# Mutating an antibody Fv against the Roseiflexus bL12 C-terminal domain-containing protein

The target is a Roseiflexus protein containing the C-terminal domain of large ribosomal subunit protein bL12.

Target sequence: MDSLERERLSTLMKQVHLLERKVDFLLQHLHLEYQEEEPGLMVRPQIEALLKQGKQIEAIKLYRLETGLGLKEAKDAIEKIDKELKGKR

Starting antibody Fv: VH: QVQLVESGPALVKPTQTLTLTCSFSGFSLSDSLIDVSWIRQPPGKALEWLALITGPDLKAYSSSLKTRLTISKDTSKSQVVLTMTNMDPVDTATYYCARTIFDDDDLYYYIDLWGRGTLVTVSS VL: QPVLTQPPSASGTPGQRVTISCSGSSSNIGDYIVSWYQQVPGTAPKLLIYGNNKRPSGVPDRFSGSKSATSASLAISGLQSEDEADYYCAADDDSSADQIVFGGGTKLTVL

Predicted complex (target, then binder):
């Protein structure tokens, strides 16, 4: 990593730290607590809707796009969620 | 017959917004294995993937151009639209729309059909 | 720096076998399937190879593809003058949001 890349990384880290402080301020002001959840949970309702329509492939694509995981990992995750939904019927 | 045809302006001035339309026939985006992509090629240079849209309106963009690109579709007209903001002379290229196949067994995308392309020149 | 590296040019005489390489990494060719596209000058690209080594209908069997580790190869046996074109490899890449990444292209000249 050259000196220009190192300087750019340092700048980005400072910007991330500033953003984290702003988010913490908003959460405290709104009396909210953020809980970290499993990858893909933010799109879980959308994934469940696609799966109920029989659109497993589209759910895999959505999971990959939101999580940044590989397509194999996305397919495995979607198959697990689909199995859970069919078990609740 | 299966085809894709690009349309839009041949000449755009720097800073203007480019809007390209892809009209396709002979297939449907209701098939979850079929998506539409845009690809460009500057004269004498390599192919560059720009964006992809699916039937349920999932969208993906080139990581280097994401802030300048918007892809949308009109399913009733069998059209996909690409918008690219703040055009610059370096964006001069032939722009292709393409049928993009998702292989759900091997988990990858490939392009099985390309439009003929449309040359967009960005010049003052 | 293109993510997938191809030699910028290749050449051969009619009847020879020519190979075109495509070098990547574990985040693309290593984990993903490679496709190849042929572009005759002045025309749109066309699919030549998908699934690492499969030919679509209409592509002669003298075109073949292979993959090993993080590299892919396109071979053209019995080279013909109409094979003079640009050739591009493509793959997915986990390290970016790009759904398809192309190589830099190889201009094949038939001498």
């Amino acid at each position: 990593m050259d000196s220009l890349e190192r300087e750019r990384l340092s700048t980005l880290m400072k910007q991330v730290h500033l953003l984290e402080r702003k988010v913490d301020f908003l959460l405290q002001h709104l009396h909210l607590e953020y809980q970290e959840e499993e990858p893909g949970l933010m799109v879980r309702p959308q994934i469940e809707a696609l799966l109920k329509q029989g659109k497993q492939i589209e759910a895999i694509k959505l999971y990959r796009l939101e999580t940044g995981l590989g397509l194999k990992e996305a397919k495995d995750a979607i198959e697990k969620i689909d199995k859970e939904l069919k078990g609740k019927r | 017959q299966v085809q894709l045809v690009e349309s839009g302006p041949a000449l755009v001035k720097p800073t203007q917004t480019l809007t390209l339309t892809c009209s396709f026939s002979g297939f449907s985006l209701s098939d979850s294995l079929i998506d539409v992509s845009w690809i460009r090629q500057p004269p004498g240079k390599a192919l560059e993937w720009l964006a992809l849209i699916t039937g349920p309106d999932l969208k993906a963009y080139s990581s280097s151009l994401k802030t300048r690109l918007t892809i949308s579709k009109d399913t009733s007209k069998s059209q996909v639209v690409l918008t690219m903001t703040n055009m610059d002379p370096v964006d001069t290229a032939t722009y292709y729309c393409a049928r993009t196949i998702f292989d759900d067994d091997d988990l990858y995308y490939y392009i099985d059909l390309w439009g003929r392309g449309t040359l967009v020149t960005v010049s003052s | 720096q293109p993510v997938l590296t191809q030699p910028p040019s290749a050449s051969g005489t009619p009847g020879q076998r020519v190979t075109i390489s495509c070098s990547g990494s574990s985040s693309n060719i290593g984990d993903y399937i490679v496709s190849w596209y042929q572009q005759v000058p002045g025309t749109a690209p066309k699919l030549l190879i998908y699934g690492n080594n499969k030919r679509p209908s209409g592509v002669p069997d003298r075109f073949s593809g292979s993959k090993s580790a993080t590299s892919a190869s396109l071979a053209i046996s019995g080279l013909q003058s109409e094979d003079e074109a640009d050739y591009y490899c493509a793959a997915d890449d986990d390290s970016s949001a790009d759904q398809i990444v192309f190589g830099g292209g190889t201009k094949l000249t038939v001498l």

Numbering runs sequentially along each chain. Antibody residues are marked heavy or light, and unmarked residues are the target's. Every structure and effect on binding here is a computer prediction, not a measurement.

The site is mostly helical. It combines hydrophobic I57, L62, L65 and L71 with basic K61, R64, K72 and K75 and acidic E58 and E73. Each trial is compared with the baseline, the best design so far.

## Heavy CDR3 and light CDR1 around L71

Problem: Heavy F102 rests against I57, K61 and L71, and heavy Y109 against K61. What happens to binding with heavy F102R and heavy Y109M?

Solution: Predicted binding gets far weaker, and the antibody cannot be placed reliably. The aromatic rings may supply important packing, but this trial cannot separate the two mutations.

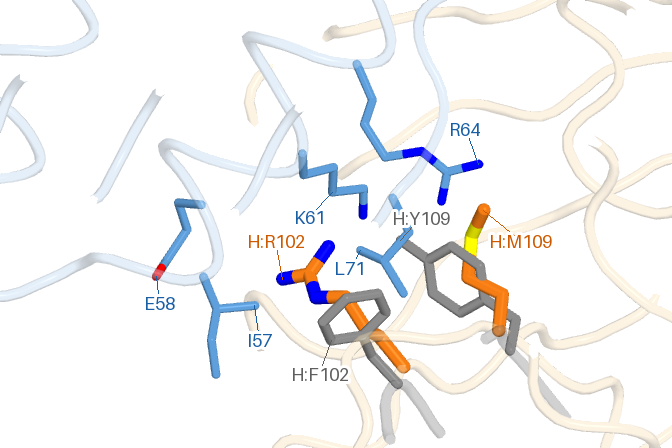
Heavy F102R and heavy Y109M near I57, K61 and L71, with old side chains gray, new ones orange and target residues blue. Only one of the repeated predictions is pictured each time, with dashes for its possible hydrogen bonds; some don't hold up in repeat predictions, and the text doesn't count them.

Problem: Heavy L107 touches L71, K72 and K75, while light D31 has no lasting contact. Does heavy L107P with light D31R retain, exceed or fall short of baseline binding?

Solution: It is predicted to exceed it, and both mutations are kept. Heavy P107 keeps the same partners, while light R31 forms a salt bridge with E73 and bonds to K72 through its backbone. Heavy D106 now pairs with K72, the heavy D105 backbone bonds to K75, and heavy L58 reaches L65, though heavy P56 slips from E58. Proline may stiffen the loop and arginine suits the acidic E73, but neither is tested alone.

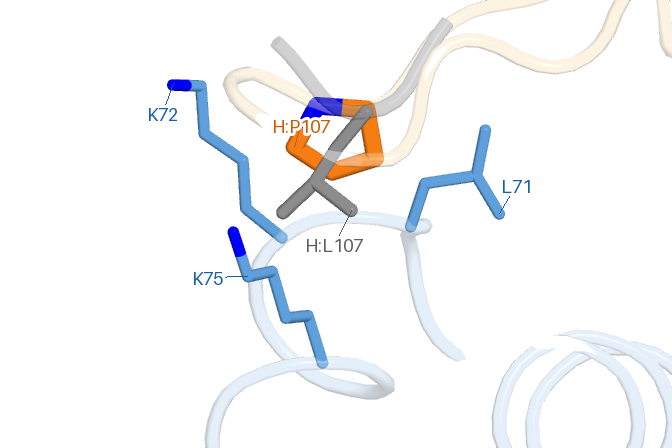
Heavy L107P beside L71, K72 and K75, with the old binder overlaid on the new pose.

Problem: Heavy D105 hydrogen-bonds to K75 through its backbone. Before heavy D105K goes on an order sheet, does it hurt binding?

Solution: No, it is predicted to help, and it joins the baseline. The backbone bond persists, so the contacts do not explain the gain.

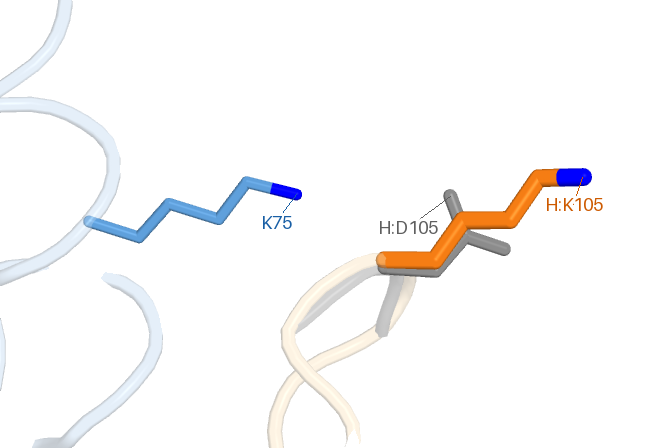
Heavy D105K beside K75.

## Light CDR3 and heavy CDR3 at R64 and K72

Problem: Light D98 only grazes R64. Does light D98G leave the target bound more firmly than the baseline does?

Solution: No, less firmly in the model. Glycine also grazes R64, but neighbouring light Q99 loses its hydrogen bond to that arginine. The aspartate may help hold the loop in position.

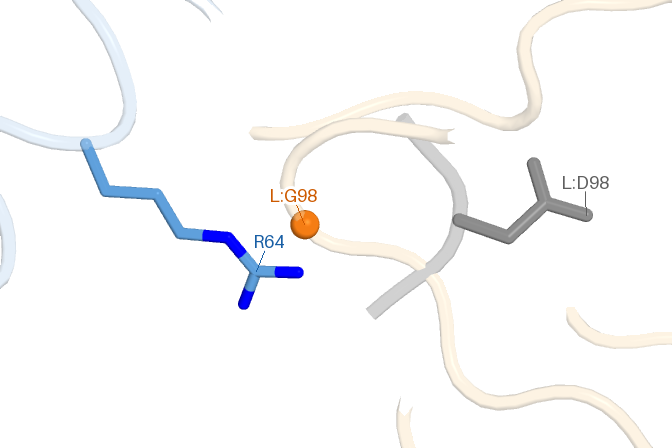
Light D98G beside R64, with the old binder overlaid on the new pose.

Problem: After light D98Y, at that same glancing contact with R64, does the antibody bind more or less avidly?

Solution: Less avidly, the prediction suggests. Tyrosine lies against R64, but the light Q99 bond disappears again, and heavy Y109 moves from K61 to L71. Added packing seems a poor substitute for the polar arrangement.

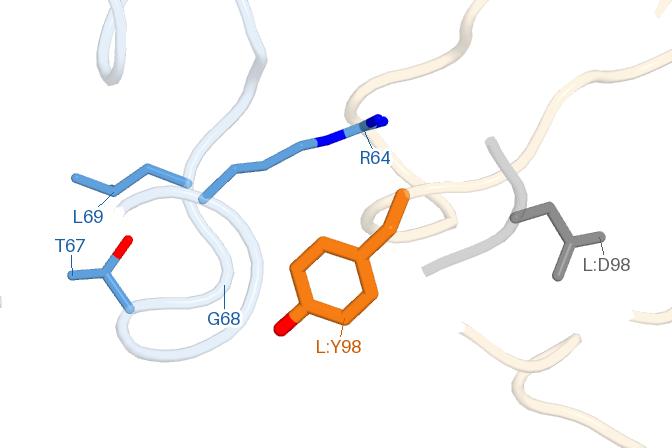
Light D98Y near R64, T67, G68 and L69.

Problem: Heavy D106 pairs with K72, and light D98 skims R64. With heavy D106Q and light D98W, would the antibody hold on more firmly?

Solution: No, the computed hold is far weaker. The pose shifts, with glutamine only brushing I57 and tryptophan meeting R64 and L65. Heavy S32 and heavy L33 leave I57, and heavy L58 leaves K61. Either mutation, or both, could be responsible.

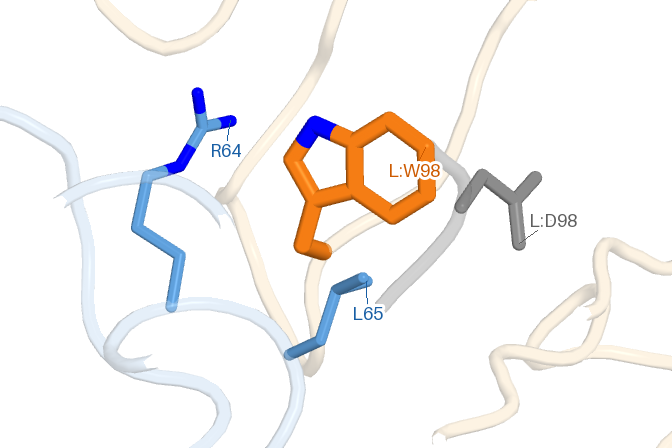
Light D98W near R64 and L65, with the old binder overlaid on the new pose.

## Heavy CDR1 and the acidic CDR3 positions

Problem: Heavy S32 sits against I57 and E58, its backbone bonded to K61. What happens if we go with heavy S32E?

Solution: Predicted binding is roughly unchanged, and the baseline stays. Glutamate keeps the I57 and K61 contacts, reaches K55 and bonds to the E58 backbone. Heavy CDR2 also gains contacts with E58 and L65, so more contacts need not mean a better design.

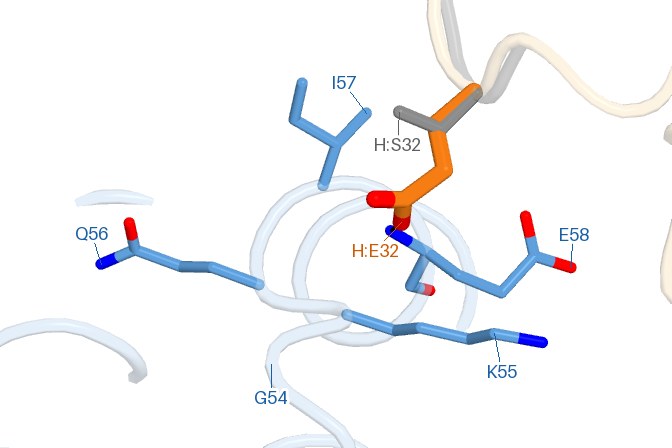
Heavy S32E near K55, I57 and E58, with the old binder overlaid on the new pose.

Problem: Heavy S32 meets I57, E58 and K61, and heavy D106 pairs with K72. Does heavy S32Y with heavy D106E match, exceed or fall short of the baseline?

Solution: Predicted binding falls far short, and no dependable pose emerges. Tyrosine might crowd the helix, or the longer acid might fit poorly, but there are no contacts to judge by.

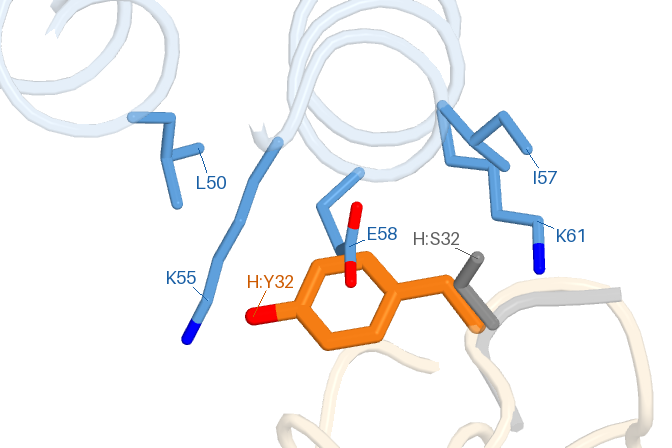
Heavy S32Y near K55, I57, E58 and K61, with the variant overlaid on the earlier pose.

Problem: Heavy S32 touches I57 and E58. Light D94, initially paired with R64, now lies near the like-charged E73. Does heavy S32A with light D94E hurt binding?

Solution: No, the pair is essentially neutral in the model, and it is not kept. Alanine preserves the serine's contacts, suggesting that the hydroxyl is dispensable. Glutamate remains near E73, which gains a hydrogen bond from light Y32.

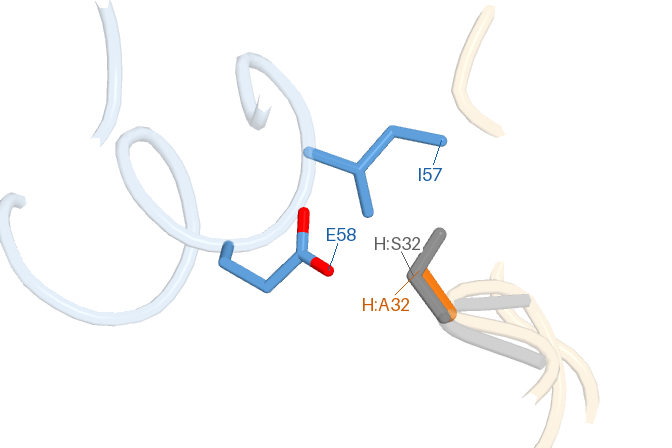
Heavy S32A beside I57 and E58.

## Both CDR3 loops, from I57 to K75

Problem: Heavy P107 nestles against L71, K72 and K75. Does heavy P107T leave the target more firmly bound?

Solution: No, far less firmly, by prediction. Threonine touches L71 and K75 and adds a hydrogen bond to the latter, but K72 loses both this residue's packing and its salt bridge with heavy D106. Proline's rigid ring probably sets the loop's shape.

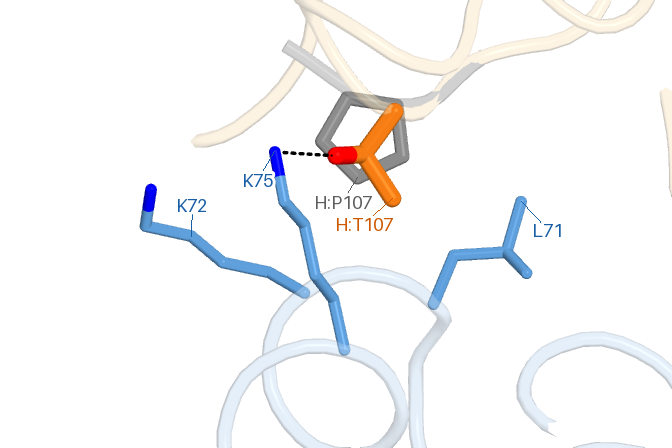
Heavy P107T beside L71, K72 and K75.

Problem: Light D92 forms a salt bridge with R64. After light D92P, is binding more or less avid?

Solution: It is expected to be less avid. Proline touches L71, and light D94 takes over the pairing with R64. That replacement may be less well placed, or proline may strain this loop.

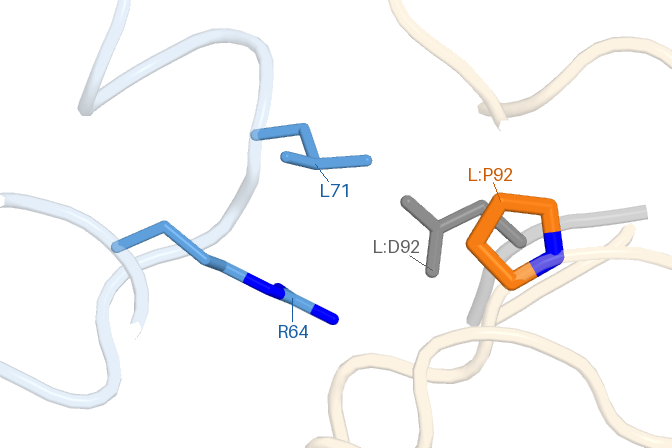
Light D92P near R64 and L71.

Problem: Heavy F102 spans I57, K61 and L71, while light S96 hardly reaches R64. Would heavy F102H with light S96R give a firmer hold?

Solution: No, the modelled hold is weaker. Histidine keeps only K61, and arginine finds no stable partner. The pose shifts, drawing heavy S32 and heavy L33 off I57. Lost hydrophobic packing is a plausible cause, though the light mutation may contribute.

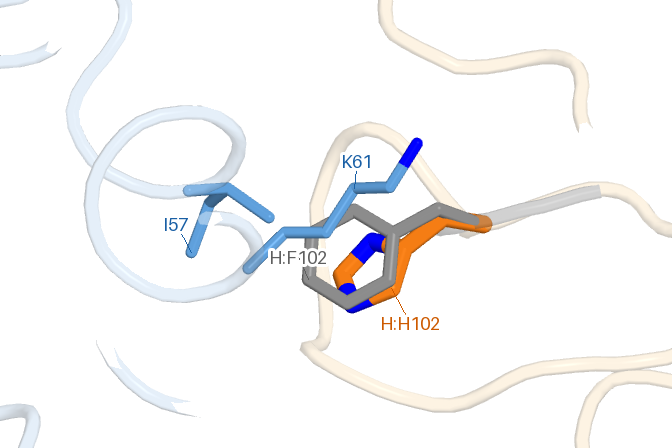
Heavy F102H near I57 and K61, with the old binder overlaid on the new pose.

Problem: Light D94 sits close to another acid, E73. What happens to binding with light D94W?

Solution: Little changes in the prediction, and the baseline stays. Tryptophan skims G68 and G70, light Y32 trades its bond to L71 for one to E73, and heavy D106 loses K72. Relief of charge repulsion may offset the losses.

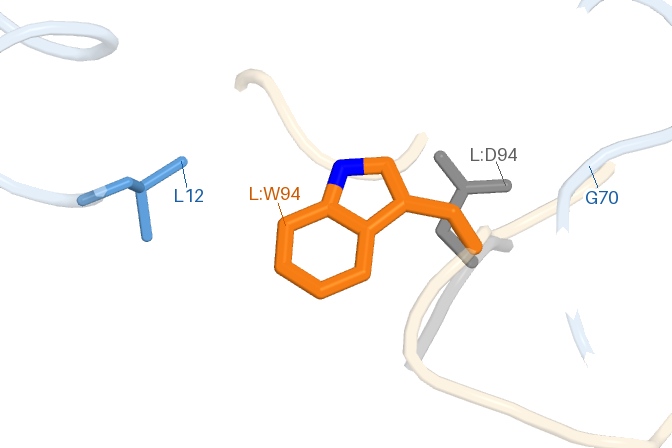
Light D94W with L12 and G70, the old binder overlaid on the new pose.

Problem: In the baseline, heavy D106 forms a salt bridge with K72. Does heavy D106T retain, exceed or fall short of that design's binding?

Solution: It is computed to fall far short. Threonine loses the bridge and only brushes I57. The charge pair probably matters, but light D94W loses it without evident cost, so aspartate may also support the loop's shape.

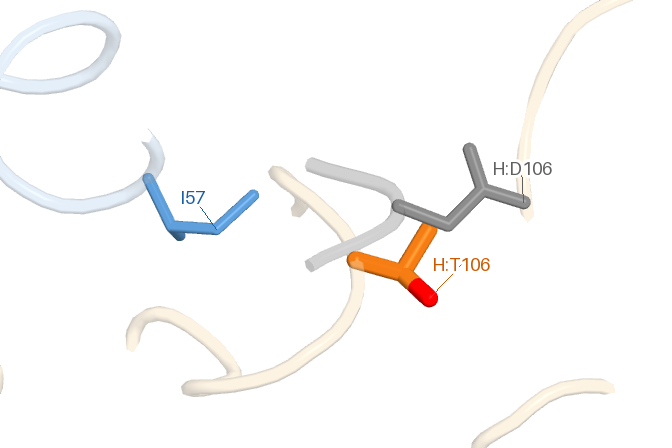
Heavy D106T near I57, with the old binder overlaid on the new pose.

## Heavy CDR2 beside E58

Problem: Heavy P56 makes only faint contact with E58. Before we order heavy P56I, does it hurt binding?

Solution: No, it helps predicted binding and is kept. Isoleucine lies against E58, and light R31 gains packing with K72. The branched side chain probably covers the glutamate's nonpolar stem better than proline does.

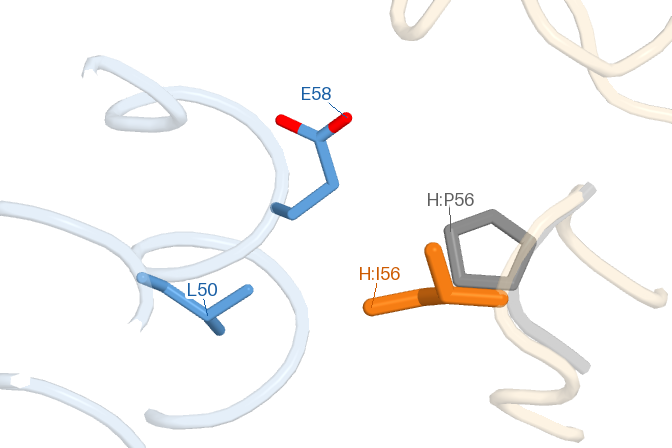
Heavy P56I with L50 and E58.

## The whole interface

The best design carries heavy P56I, heavy D105K, heavy L107P and light D31R. Its predicted binding is far better than the starting design's, and its interface is modelled with moderate confidence.

Final design: VH: QVQLVESGPALVKPTQTLTLTCSFSGFSLSDSLIDVSWIRQPPGKALEWLALITGIDLKAYSSSLKTRLTISKDTSKSQVVLTMTNMDPVDTATYYCARTIFDDKDPYYYIDLWGRGTLVTVSS VL: QPVLTQPPSASGTPGQRVTISCSGSSSNIGRYIVSWYQQVPGTAPKLLIYGNNKRPSGVPDRFSGSKSATSASLAISGLQSEDEADYYCAADDDSSADQIVFGGGTKLTVL

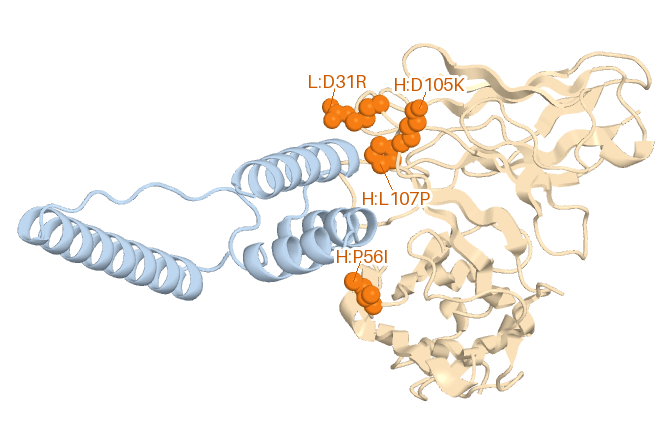
The final complex, with the target pale blue, the binder pale orange and mutated side chains as orange spheres.

The predictions favor a hydrophobic centre, with heavy F102 across I57, K61 and L71, heavy Y109 against K61, and rigid heavy P107 against L71, K72 and K75. Heavy I56 adds nonpolar packing at E58. Around these sit complementary charges: heavy D35 with K61, heavy D106 with K72, light D92 with R64 and light R31 with E73. Lysine is preferred to aspartate at heavy 105, for no evident reason.

Heavy 32 appears to accept alanine or glutamate, and light 94 glutamate or tryptophan. The predictions argue against threonine at heavy 106 or 107, proline at light 92, and light D98 replacements that cost the light Q99 bond to R64. Polar substitutes for heavy F102 also look unfavorable, though they are tested only alongside other mutations.